Side-chain substitutions in an antibody Fv designed against ribosomal protein bS18

The target was small ribosomal subunit protein bS18 from Petrotoga mobilis: MAYVKKERKRIKKCKLCRDNVEYIDYKDVRKLKEFMNDKGKILPKRINGNCAKHQRMVRTAIQRARKMMLVPYVNE

The starting antibody Fv, numbered sequentially along each chain, was: VH: QVQLVQSGAEVKKPGASVKVSCKAFGYTFDDDKIHWVRQAPGQGLEWVGWLNPDLGYTRYAQKFQGRVTMTRDTSISTAYMELSRLRSDDTAVYYCARLNILLVSGLDSWGQGTMVTVSS VL: DIQMTQSPSSVSASVGDRVTIACQASQYVEDELNWYQQRPGKAPQLLIYAADNLESGVPSRFSGSGSGTDFTLTINSLQPEDFATYYCQQDYKSTGTFGGGTKLEIK

Computed backbone of the complex, before any changes:
Amino acid sequence: MAYVKKERKRIKKCKLCRDNVEYIDYKDVRKLKEFMNDKGKILPKRINGNCAKHQRMVRTAIQRARKMMLVPYVNE
Amino acid sequence: QVQLVQSGAEVKKPGASVKVSCKAFGYTFDDDKIHWVRQAPGQGLEWVGWLNPDLGYTRYAQKFQGRVTMTRDTSISTAYMELSRLRSDDTAVYYCARLNILLVSGLDSWGQGTMVTVSS
Amino acid sequence: DIQMTQSPSSVSASVGDRVTIACQASQYVEDELNWYQQRPGKAPQLLIYAADNLESGVPSRFSGSGSGTDFTLTINSLQPEDFATYYCQQDYKSTGTFGGGTKLEIK
Repeated sequence: MAYVKKERKRIKKCKLCRDNVEYIDYKDVRKLKEFMNDKGKILPKRINGNCAKHQRMVRTAIQRARKMMLVPYVNE
Repeated sequence: QVQLVQSGAEVKKPGASVKVSCKAFGYTFDDDKIHWVRQAPGQGLEWVGWLNPDLGYTRYAQKFQGRVTMTRDTSISTAYMELSRLRSDDTAVYYCARLNILLVSGLDSWGQGTMVTVSS
Repeated sequence: DIQMTQSPSSVSASVGDRVTIACQASQYVEDELNWYQQRPGKAPQLLIYAADNLESGVPSRFSGSGSGTDFTLTINSLQPEDFATYYCQQDYKSTGTFGGGTKLEIK
């Protein structure tokens, strides 16, 4: 038996990496709302399960959608 | 090349209306917002409002509510700003400017400006 | 409407100096704050978008910083062509209001 210590933890894998997502359409409101709470706040990276790259993509897409009045700003 | 070309200078009497046009070139007109910004002689920039050309949504600065209407004709990639019940303090250069949605924030292309003079 | 307070209203500086211009929003605007340069008789030109992003073609001596309500524009190694008026503008939520401007005069 190997002496190596096995780490026991729950691993949150980035679904967007798994699906090879390279672009997030800011007009796809249903998908964007999966990354937002009911007050219009962007859910944190740890809650979304996103890697840093994809969390930035999500934030940018939501900001664009807000600007185009497709989703609300926080507390709208 | 992105370009915004505005209609020519206007001279108006108090109480009249003016409609300034802004024709867009070099990008898909429906993709980005158009802001209108004015500047009185020797003064700073003053935001008038914006238009979302895709859906026709607008927002106006509180000061202009009830006197300004922003419209567009997407078939000719043209935005319009109409200001009614003109006063002498409406004398200004009126700019249209594009909010490039890829930048999220920022007016990256500006028209040449339209001088509107209101004199009795 | 969100009020934008810009300071100073004017500044005199020499070529090669470092100049800092401040902008304060009356409400939280996240990072949706832009900077423009306007030369006499010309339309404004975008310098910095979304607080700290340099617009294409703008010299690297320009930089922006800040978030929330307090923002700065910095010009390192001032050049003669930087003589202009500078404006901040918030683009958060439903408005797009401008600061009062800062006139930069070169000694």

Every structure and binding outcome described here was computed, and none was measured.

The first design, with glutamine in place of heavy-chain Ser105 in CDR-H3, was predicted to impair binding. The serine had only grazed target Lys67, and the glutamine variant could not be placed reliably on the target. The longer side chain may have lacked room, but there were no dependable contacts to confirm this. The starting design remained the incumbent, the best so far and the basis for the next swap.

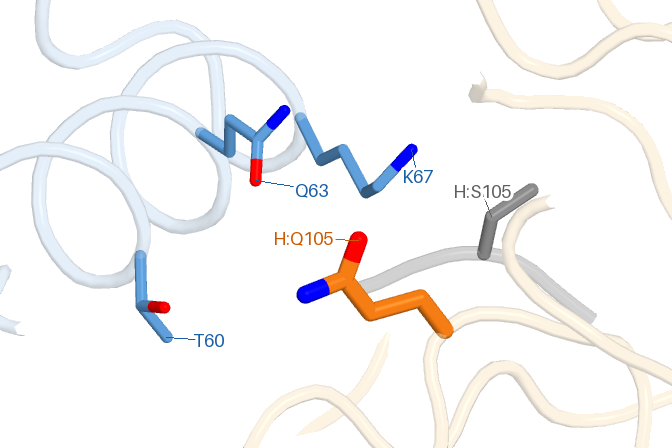
Glutamine (orange) in place of heavy-chain Ser105 (gray), with target Thr60, Gln63 and Lys67 (blue). In every panel, a dashed line is a polar contact in that particular model; the text counts only contacts that most of the models share.

Phenylalanine in place of heavy-chain Leu55 in CDR-H2 left predicted binding about the same. The leucine had brushed target Leu70, whereas the ring found no lasting partner. Elsewhere, heavy-chain Arg59 settled against target Met69, and light-chain Asp91 lost its packing on target Lys67. Position 55 appeared to contribute little with either hydrophobic residue, and leucine was retained.

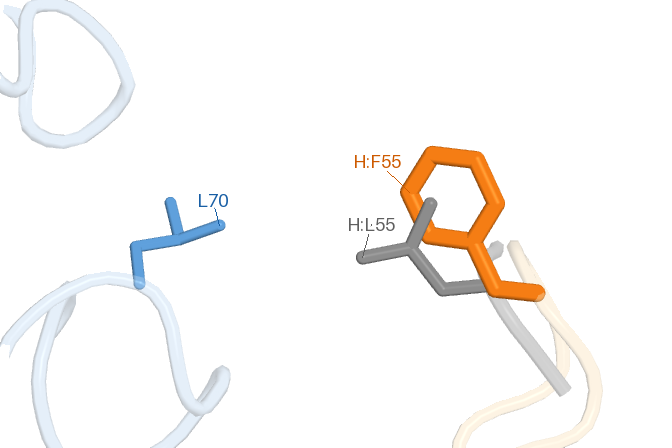
Phenylalanine in place of heavy-chain Leu55, with target Leu70.

Leucine in place of light-chain Asp91 in CDR-L3 was predicted to impair binding severely. The aspartate had held target Lys67 through a salt bridge, a backbone hydrogen bond and packing, and with leucine the modelled complex became uncertain. Leucine cannot balance the charge of a lysine, so the loss of that pairing was the likely cause. The swap was discarded.

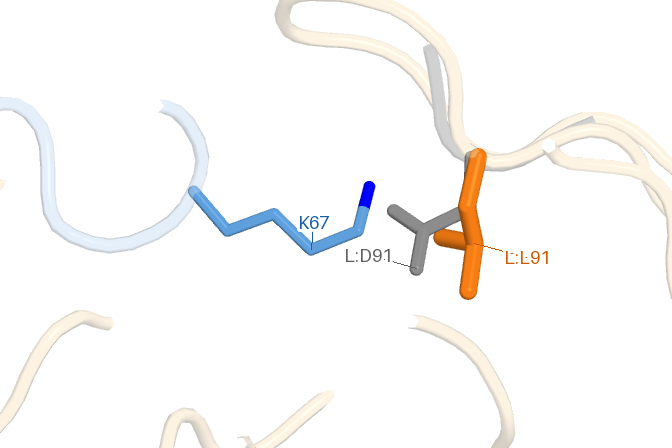
Leucine in place of light-chain Asp91, with target Lys67.

With proline in place of heavy-chain Lys33 in CDR-H1, binding was predicted to improve. Proline kept the lysine's packing against target Met68 but gave up its hydrogen bond to the backbone of target Lys67. Heavy-chain Asp31 gained a salt bridge to target Lys27, and light-chain Glu32 a hydrogen bond to target Tyr73. Heavy-chain Val104 also came to rest on target Lys67, while heavy-chain Leu99 and light-chain Asp91 ceased to pack there. A compact, uncharged residue plausibly suited a methionine surrounded by basic residues better than another positive charge did. This design became the incumbent.

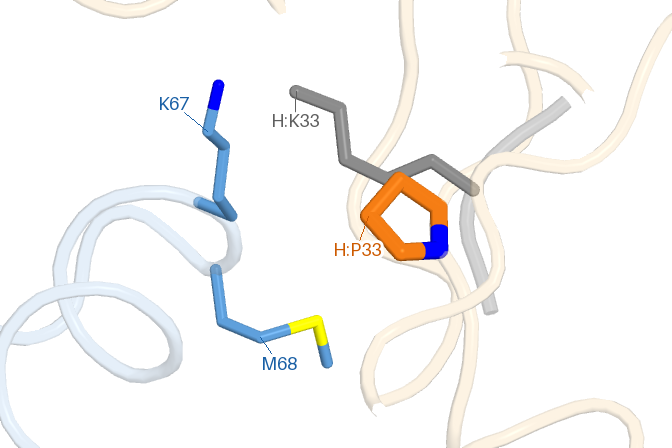
Proline in place of heavy-chain Lys33, with target Lys67 and Met68.

Phenylalanine in place of light-chain Ser94 in CDR-L3 made no appreciable difference to predicted binding. The ring lay against target Met69 and Tyr73, which the serine had scarcely reached. Heavy-chain Asn52 added packing on target Met68 and heavy-chain Asp54 a salt bridge to target Lys27, while light-chain Lys93 lost its hydrogen bond to the backbone of target Val74. The added contacts brought no net benefit, and serine stayed.

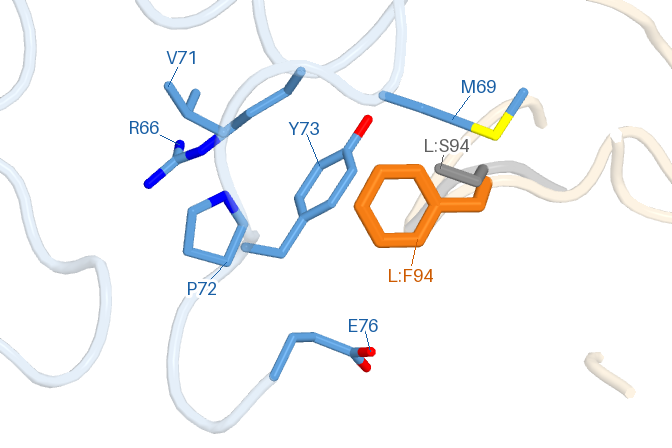
Phenylalanine in place of light-chain Ser94, with target residues including Met69, Tyr73 and Glu76.

A design with glutamate in place of heavy-chain Val104 in CDR-H3 was predicted to impair binding. Valine had packed against target Gln63 and Lys67, whereas glutamate formed a salt bridge with target Arg64. Heavy-chain Leu99 and Leu102 gained packing, but light-chain Glu32 and Tyr92 both lost contacts with target Tyr73. Even on this basic target, the new ion pair apparently did not repay the lost contacts and the cost of drawing a carboxylate out of water. Valine was kept.

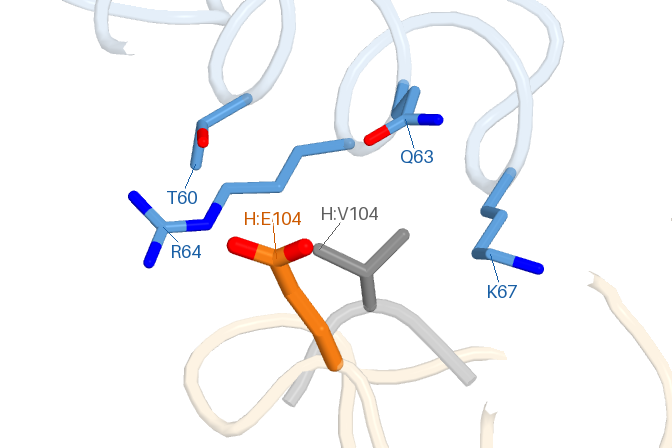
Glutamate in place of heavy-chain Val104, with target Thr60, Gln63, Arg64 and Lys67.

Methionine in place of light-chain Lys93 in CDR-L3 was predicted to improve binding. Lysine had rested on target Tyr73 and donated a hydrogen bond to the backbone of target Val74. Methionine lost that bond but packed against both Tyr73 and Glu76 of the target. Removing a positive charge near a strongly basic protein may have outweighed the hydrogen bond. The swap was carried forward alongside heavy-chain Pro33.

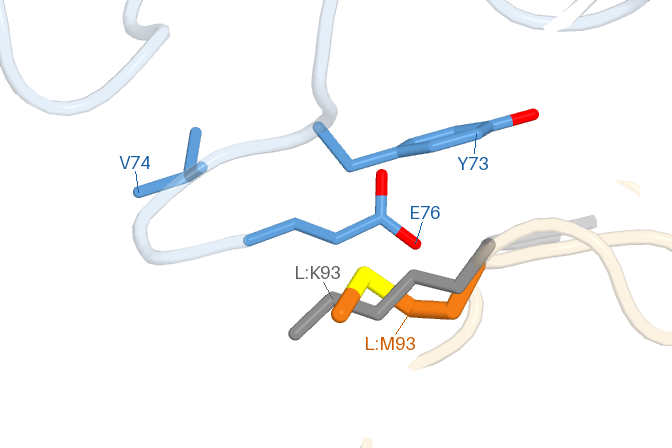
Methionine in place of light-chain Lys93, with target Tyr73, Val74 and Glu76.

Tryptophan in place of heavy-chain Ile101 in CDR-H3 greatly impaired predicted binding. The isoleucine had nestled among target Tyr26, Arg64, Lys67 and Met68, with its backbone hydrogen-bonded to Arg64. No trustworthy arrangement emerged for the tryptophan variant, possibly because the rigid indole was too large for that space. The incumbent stood.

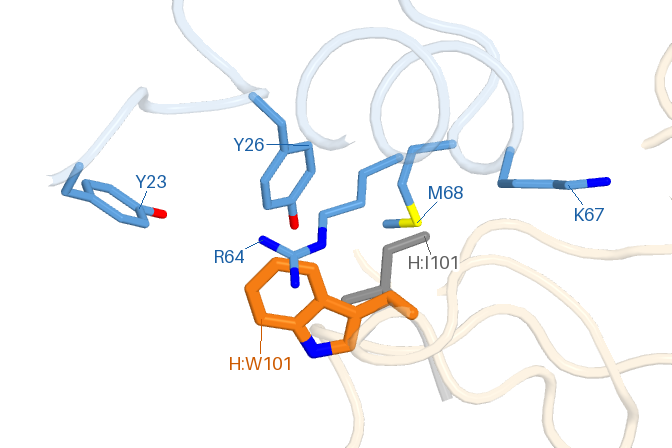
Tryptophan in place of heavy-chain Ile101, with target Tyr23, Tyr26, Arg64, Lys67 and Met68.

Tyrosine in place of heavy-chain Ile101 was also predicted to impair binding sharply. It preserved the backbone hydrogen bond and the packing on target Tyr26 and Arg64, but no longer packed against Lys67 or Met68. Other heavy-chain contacts went too: those of Leu102 with target Arg64, Val104 with target Lys67, and Arg59 with target Met69. A flat ring seemed a poor substitute for the branched aliphatic side chain, and the swap was dropped.

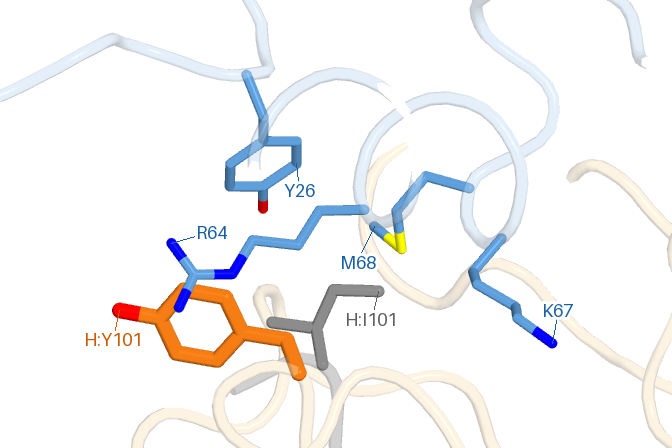
Tyrosine in place of heavy-chain Ile101, with target Tyr26, Arg64, Lys67 and Met68.

With threonine in place of heavy-chain Ser105, predicted binding was essentially unchanged. Neither residue engaged the target consistently, and gains elsewhere, such as a salt bridge from heavy-chain Arg59 to target Glu76, came with losses, such as that from heavy-chain Asp31 to target Lys27. Taken with the glutamine result, this suggested a position suited to small side chains. Serine remained.

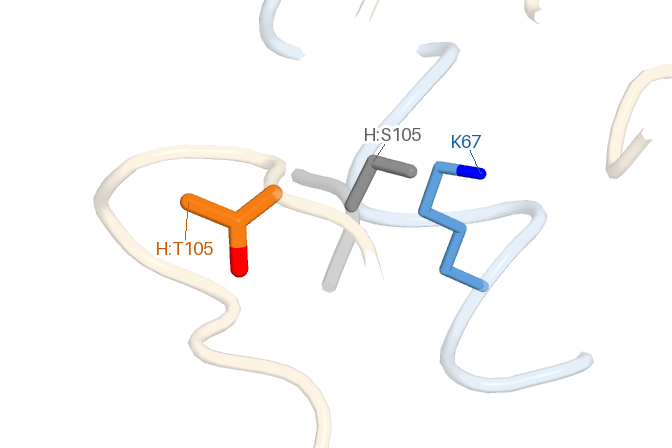
Threonine in place of heavy-chain Ser105, with target Lys67.

Aspartate in place of light-chain Tyr92 in CDR-L3 was predicted to have little effect on binding. The tyrosine's packing on target Tyr73 dwindled to a glancing contact, and some heavy-chain packing on target Tyr26, Met68 and Met69 was lost. Perhaps in compensation, light-chain Ser94 packed against target Tyr73, light-chain Glu32 bonded to target Gln63, and heavy-chain Arg59 paired with target Glu76. The ring thus appeared dispensable, although the swap was not adopted.

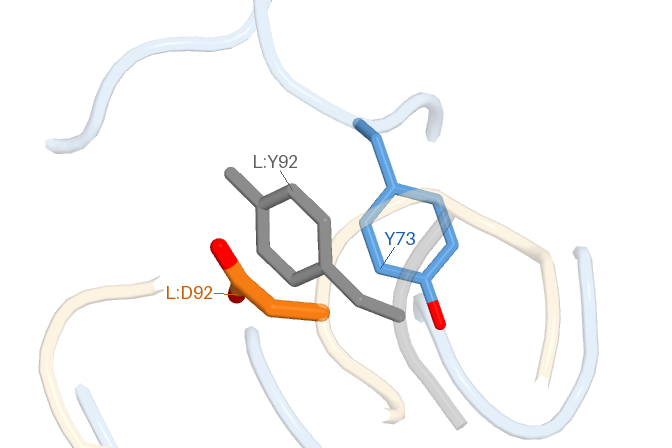
Aspartate in place of light-chain Tyr92, with target Tyr73.

Phenylalanine in place of heavy-chain Thr58 in CDR-H2 neither improved nor impaired predicted binding appreciably. Both residues merely skimmed target Met69, so the larger hydrophobic surface apparently went unused. The incumbent was unchanged.

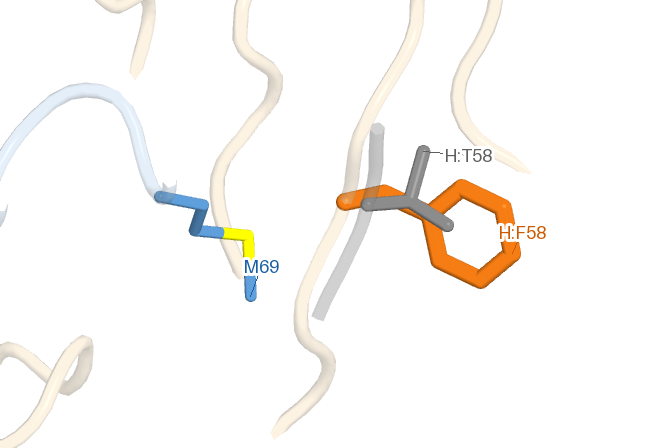
Phenylalanine in place of heavy-chain Thr58, with target Met69.

Serine in place of heavy-chain Ile101 was predicted to impair binding by a wide margin. Serine touched and hydrogen-bonded to target Arg64, but gave up the packing on target Tyr26, Lys67 and Met68. Heavy-chain Leu102 lost its backbone bond to target Arg64, and new contacts from heavy-chain Asp31, Leu99 and Leu102 did not make up the difference. A small polar residue probably left the site underfilled, and isoleucine was retained.

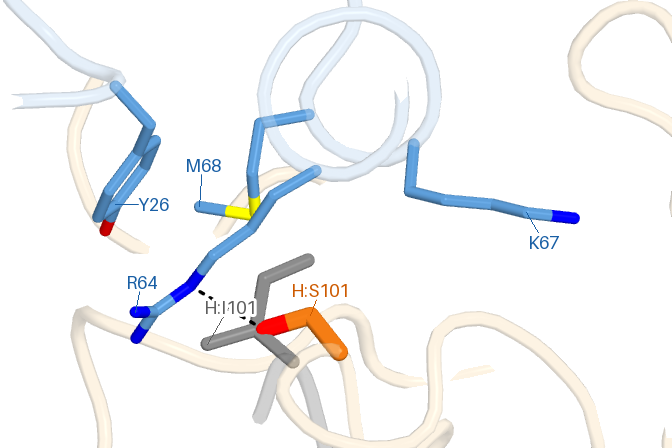
Serine in place of heavy-chain Ile101, with target Tyr26, Arg64, Lys67 and Met68.

Isoleucine in place of heavy-chain Leu102 in CDR-H3 left predicted binding level with the incumbent. Both residues hydrogen-bonded to target Arg64 through the backbone, an interaction that a change in branching need not disturb. Heavy-chain Arg59 gained a salt bridge to target Glu76 without evident benefit, and the swap was set aside.

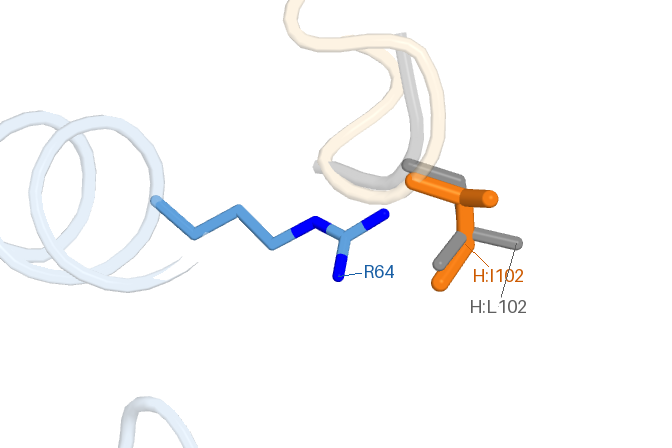
Isoleucine in place of heavy-chain Leu102, with target Arg64.

For arginine in place of heavy-chain Ile101, the prediction was a large impairment of binding. Arginine kept the backbone bond to target Arg64 and both packed against and hydrogen-bonded to target Tyr26, but lost the packing on target Arg64, Lys67 and Met68. Contacts elsewhere shifted in both directions. Charge repulsion may have contributed, although the loss shared with tyrosine and serine was the packing on target Lys67 and Met68. Isoleucine again stayed.

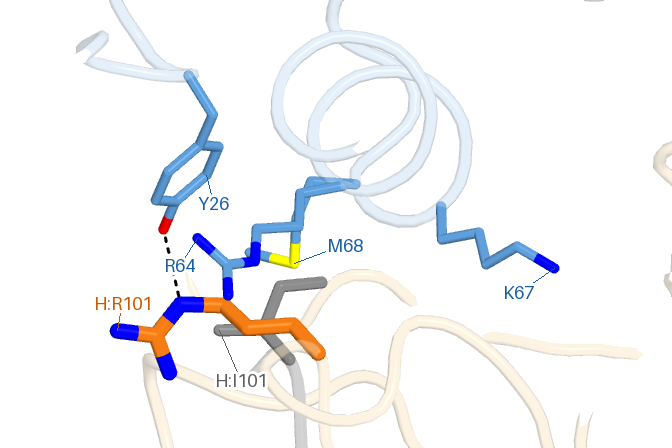
Arginine in place of heavy-chain Ile101, with target Tyr26, Arg64, Lys67 and Met68.

Threonine in place of heavy-chain Leu102 was predicted to be roughly neutral for binding. The backbone hydrogen bond to target Arg64 persisted, although heavy-chain Ile101 no longer lay against target Tyr26. Since leucine, isoleucine and threonine fared alike, position 102 seemed to act mainly through its backbone. The incumbent kept its leucine.

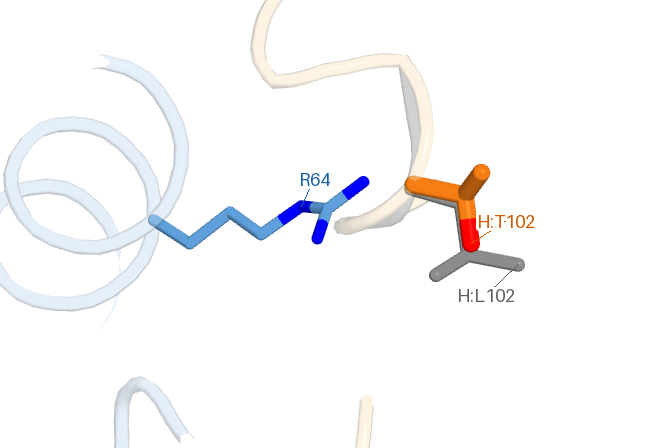
Threonine in place of heavy-chain Leu102, with target Arg64.

Tyrosine in place of light-chain Thr95 in CDR-L3 was predicted to improve binding. Threonine had made no persistent contact, and tyrosine only just reached target Glu76. Elsewhere, heavy-chain Arg59 paired with target Glu76, heavy-chain Leu99 packed against target Lys67, and light-chain Glu32 bonded to target Gln63, while some heavy-chain contacts with target Tyr26, Lys27 and Met68 lapsed. Similar shifts had accompanied neutral swaps, so the contacts did not clearly explain the gain. This design became the incumbent.

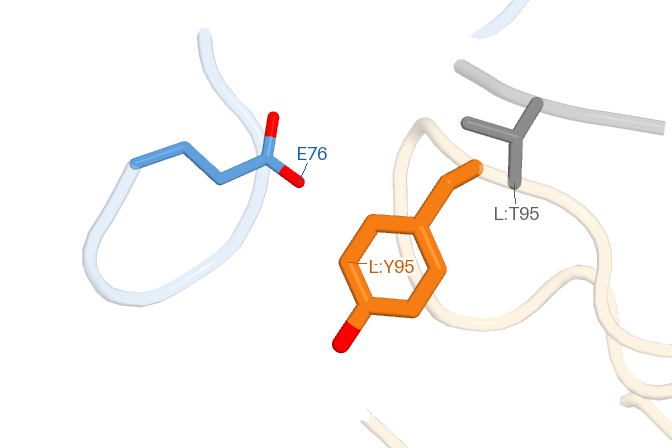
Tyrosine in place of light-chain Thr95, with target Glu76.

Serine in place of light-chain Met93 improved predicted binding further and was kept. In the incumbent, methionine had packed against target Glu76, whereas serine made only faint contact with target Tyr73 and Glu76. These contacts did not account for the result, but a long side chain was evidently unnecessary here, at least with light-chain Tyr95 present.

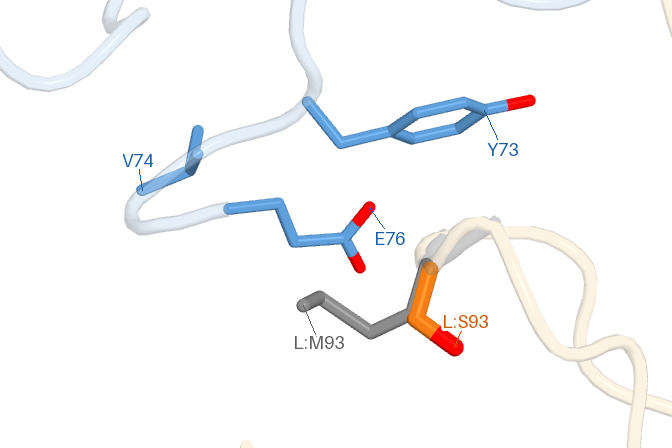
Serine in place of light-chain Met93, with target Tyr73, Val74 and Glu76.

The best design overall carried heavy-chain Pro33 with light-chain Ser93 and Tyr95, which together were predicted to improve binding greatly over the start, and its interface was modelled with confidence. Its sequence was: VH: QVQLVQSGAEVKKPGASVKVSCKAFGYTFDDDPIHWVRQAPGQGLEWVGWLNPDLGYTRYAQKFQGRVTMTRDTSISTAYMELSRLRSDDTAVYYCARLNILLVSGLDSWGQGTMVTVSS VL: DIQMTQSPSSVSASVGDRVTIACQASQYVEDELNWYQQRPGKAPQLLIYAADNLESGVPSRFSGSGSGTDFTLTINSLQPEDFATYYCQQDYSSYGTFGGGTKLEIK

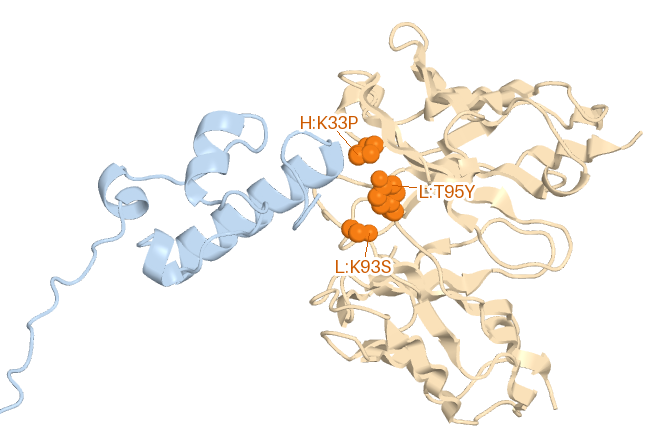
The final complex, with the target in pale blue, the binder in pale orange and the side chains that differ from the start as orange spheres.

The predictions favored a binder that met the target's basic helix with precisely placed acidic and aliphatic residues. Light-chain Asp91 and Glu32 paired with target Lys67, and light-chain Glu30 and Asp31 with target Arg59, although only Asp91 among these was varied. Heavy-chain Ile101 was strongly preferred to the aromatic, small polar and basic alternatives tried, and heavy-chain Val104 was preferred to glutamate. Heavy-chain Leu99 lay against target Lys67, while the backbone at heavy-chain positions 101 and 102 held target Arg64. Further along the target, heavy-chain Pro33, Trp50, Asn52 and Tyr57 covered Met68 and Met69, light-chain Ser94 engaged Tyr73 and Glu76, and heavy-chain Arg59 formed a salt bridge with Glu76.

The predictions also favored proline over lysine at heavy-chain position 33, a small uncharged residue at light-chain position 93, and tyrosine at light-chain position 95. Phenylalanine at heavy-chain positions 55 and 58 or light-chain position 94 offered no advantage. The changes to avoid, on this computed evidence, were a hydrophobic replacement for light-chain Asp91, a marked change of shape or polarity at heavy-chain position 101, an acid at heavy-chain position 104, and a long side chain such as glutamine at heavy-chain position 105.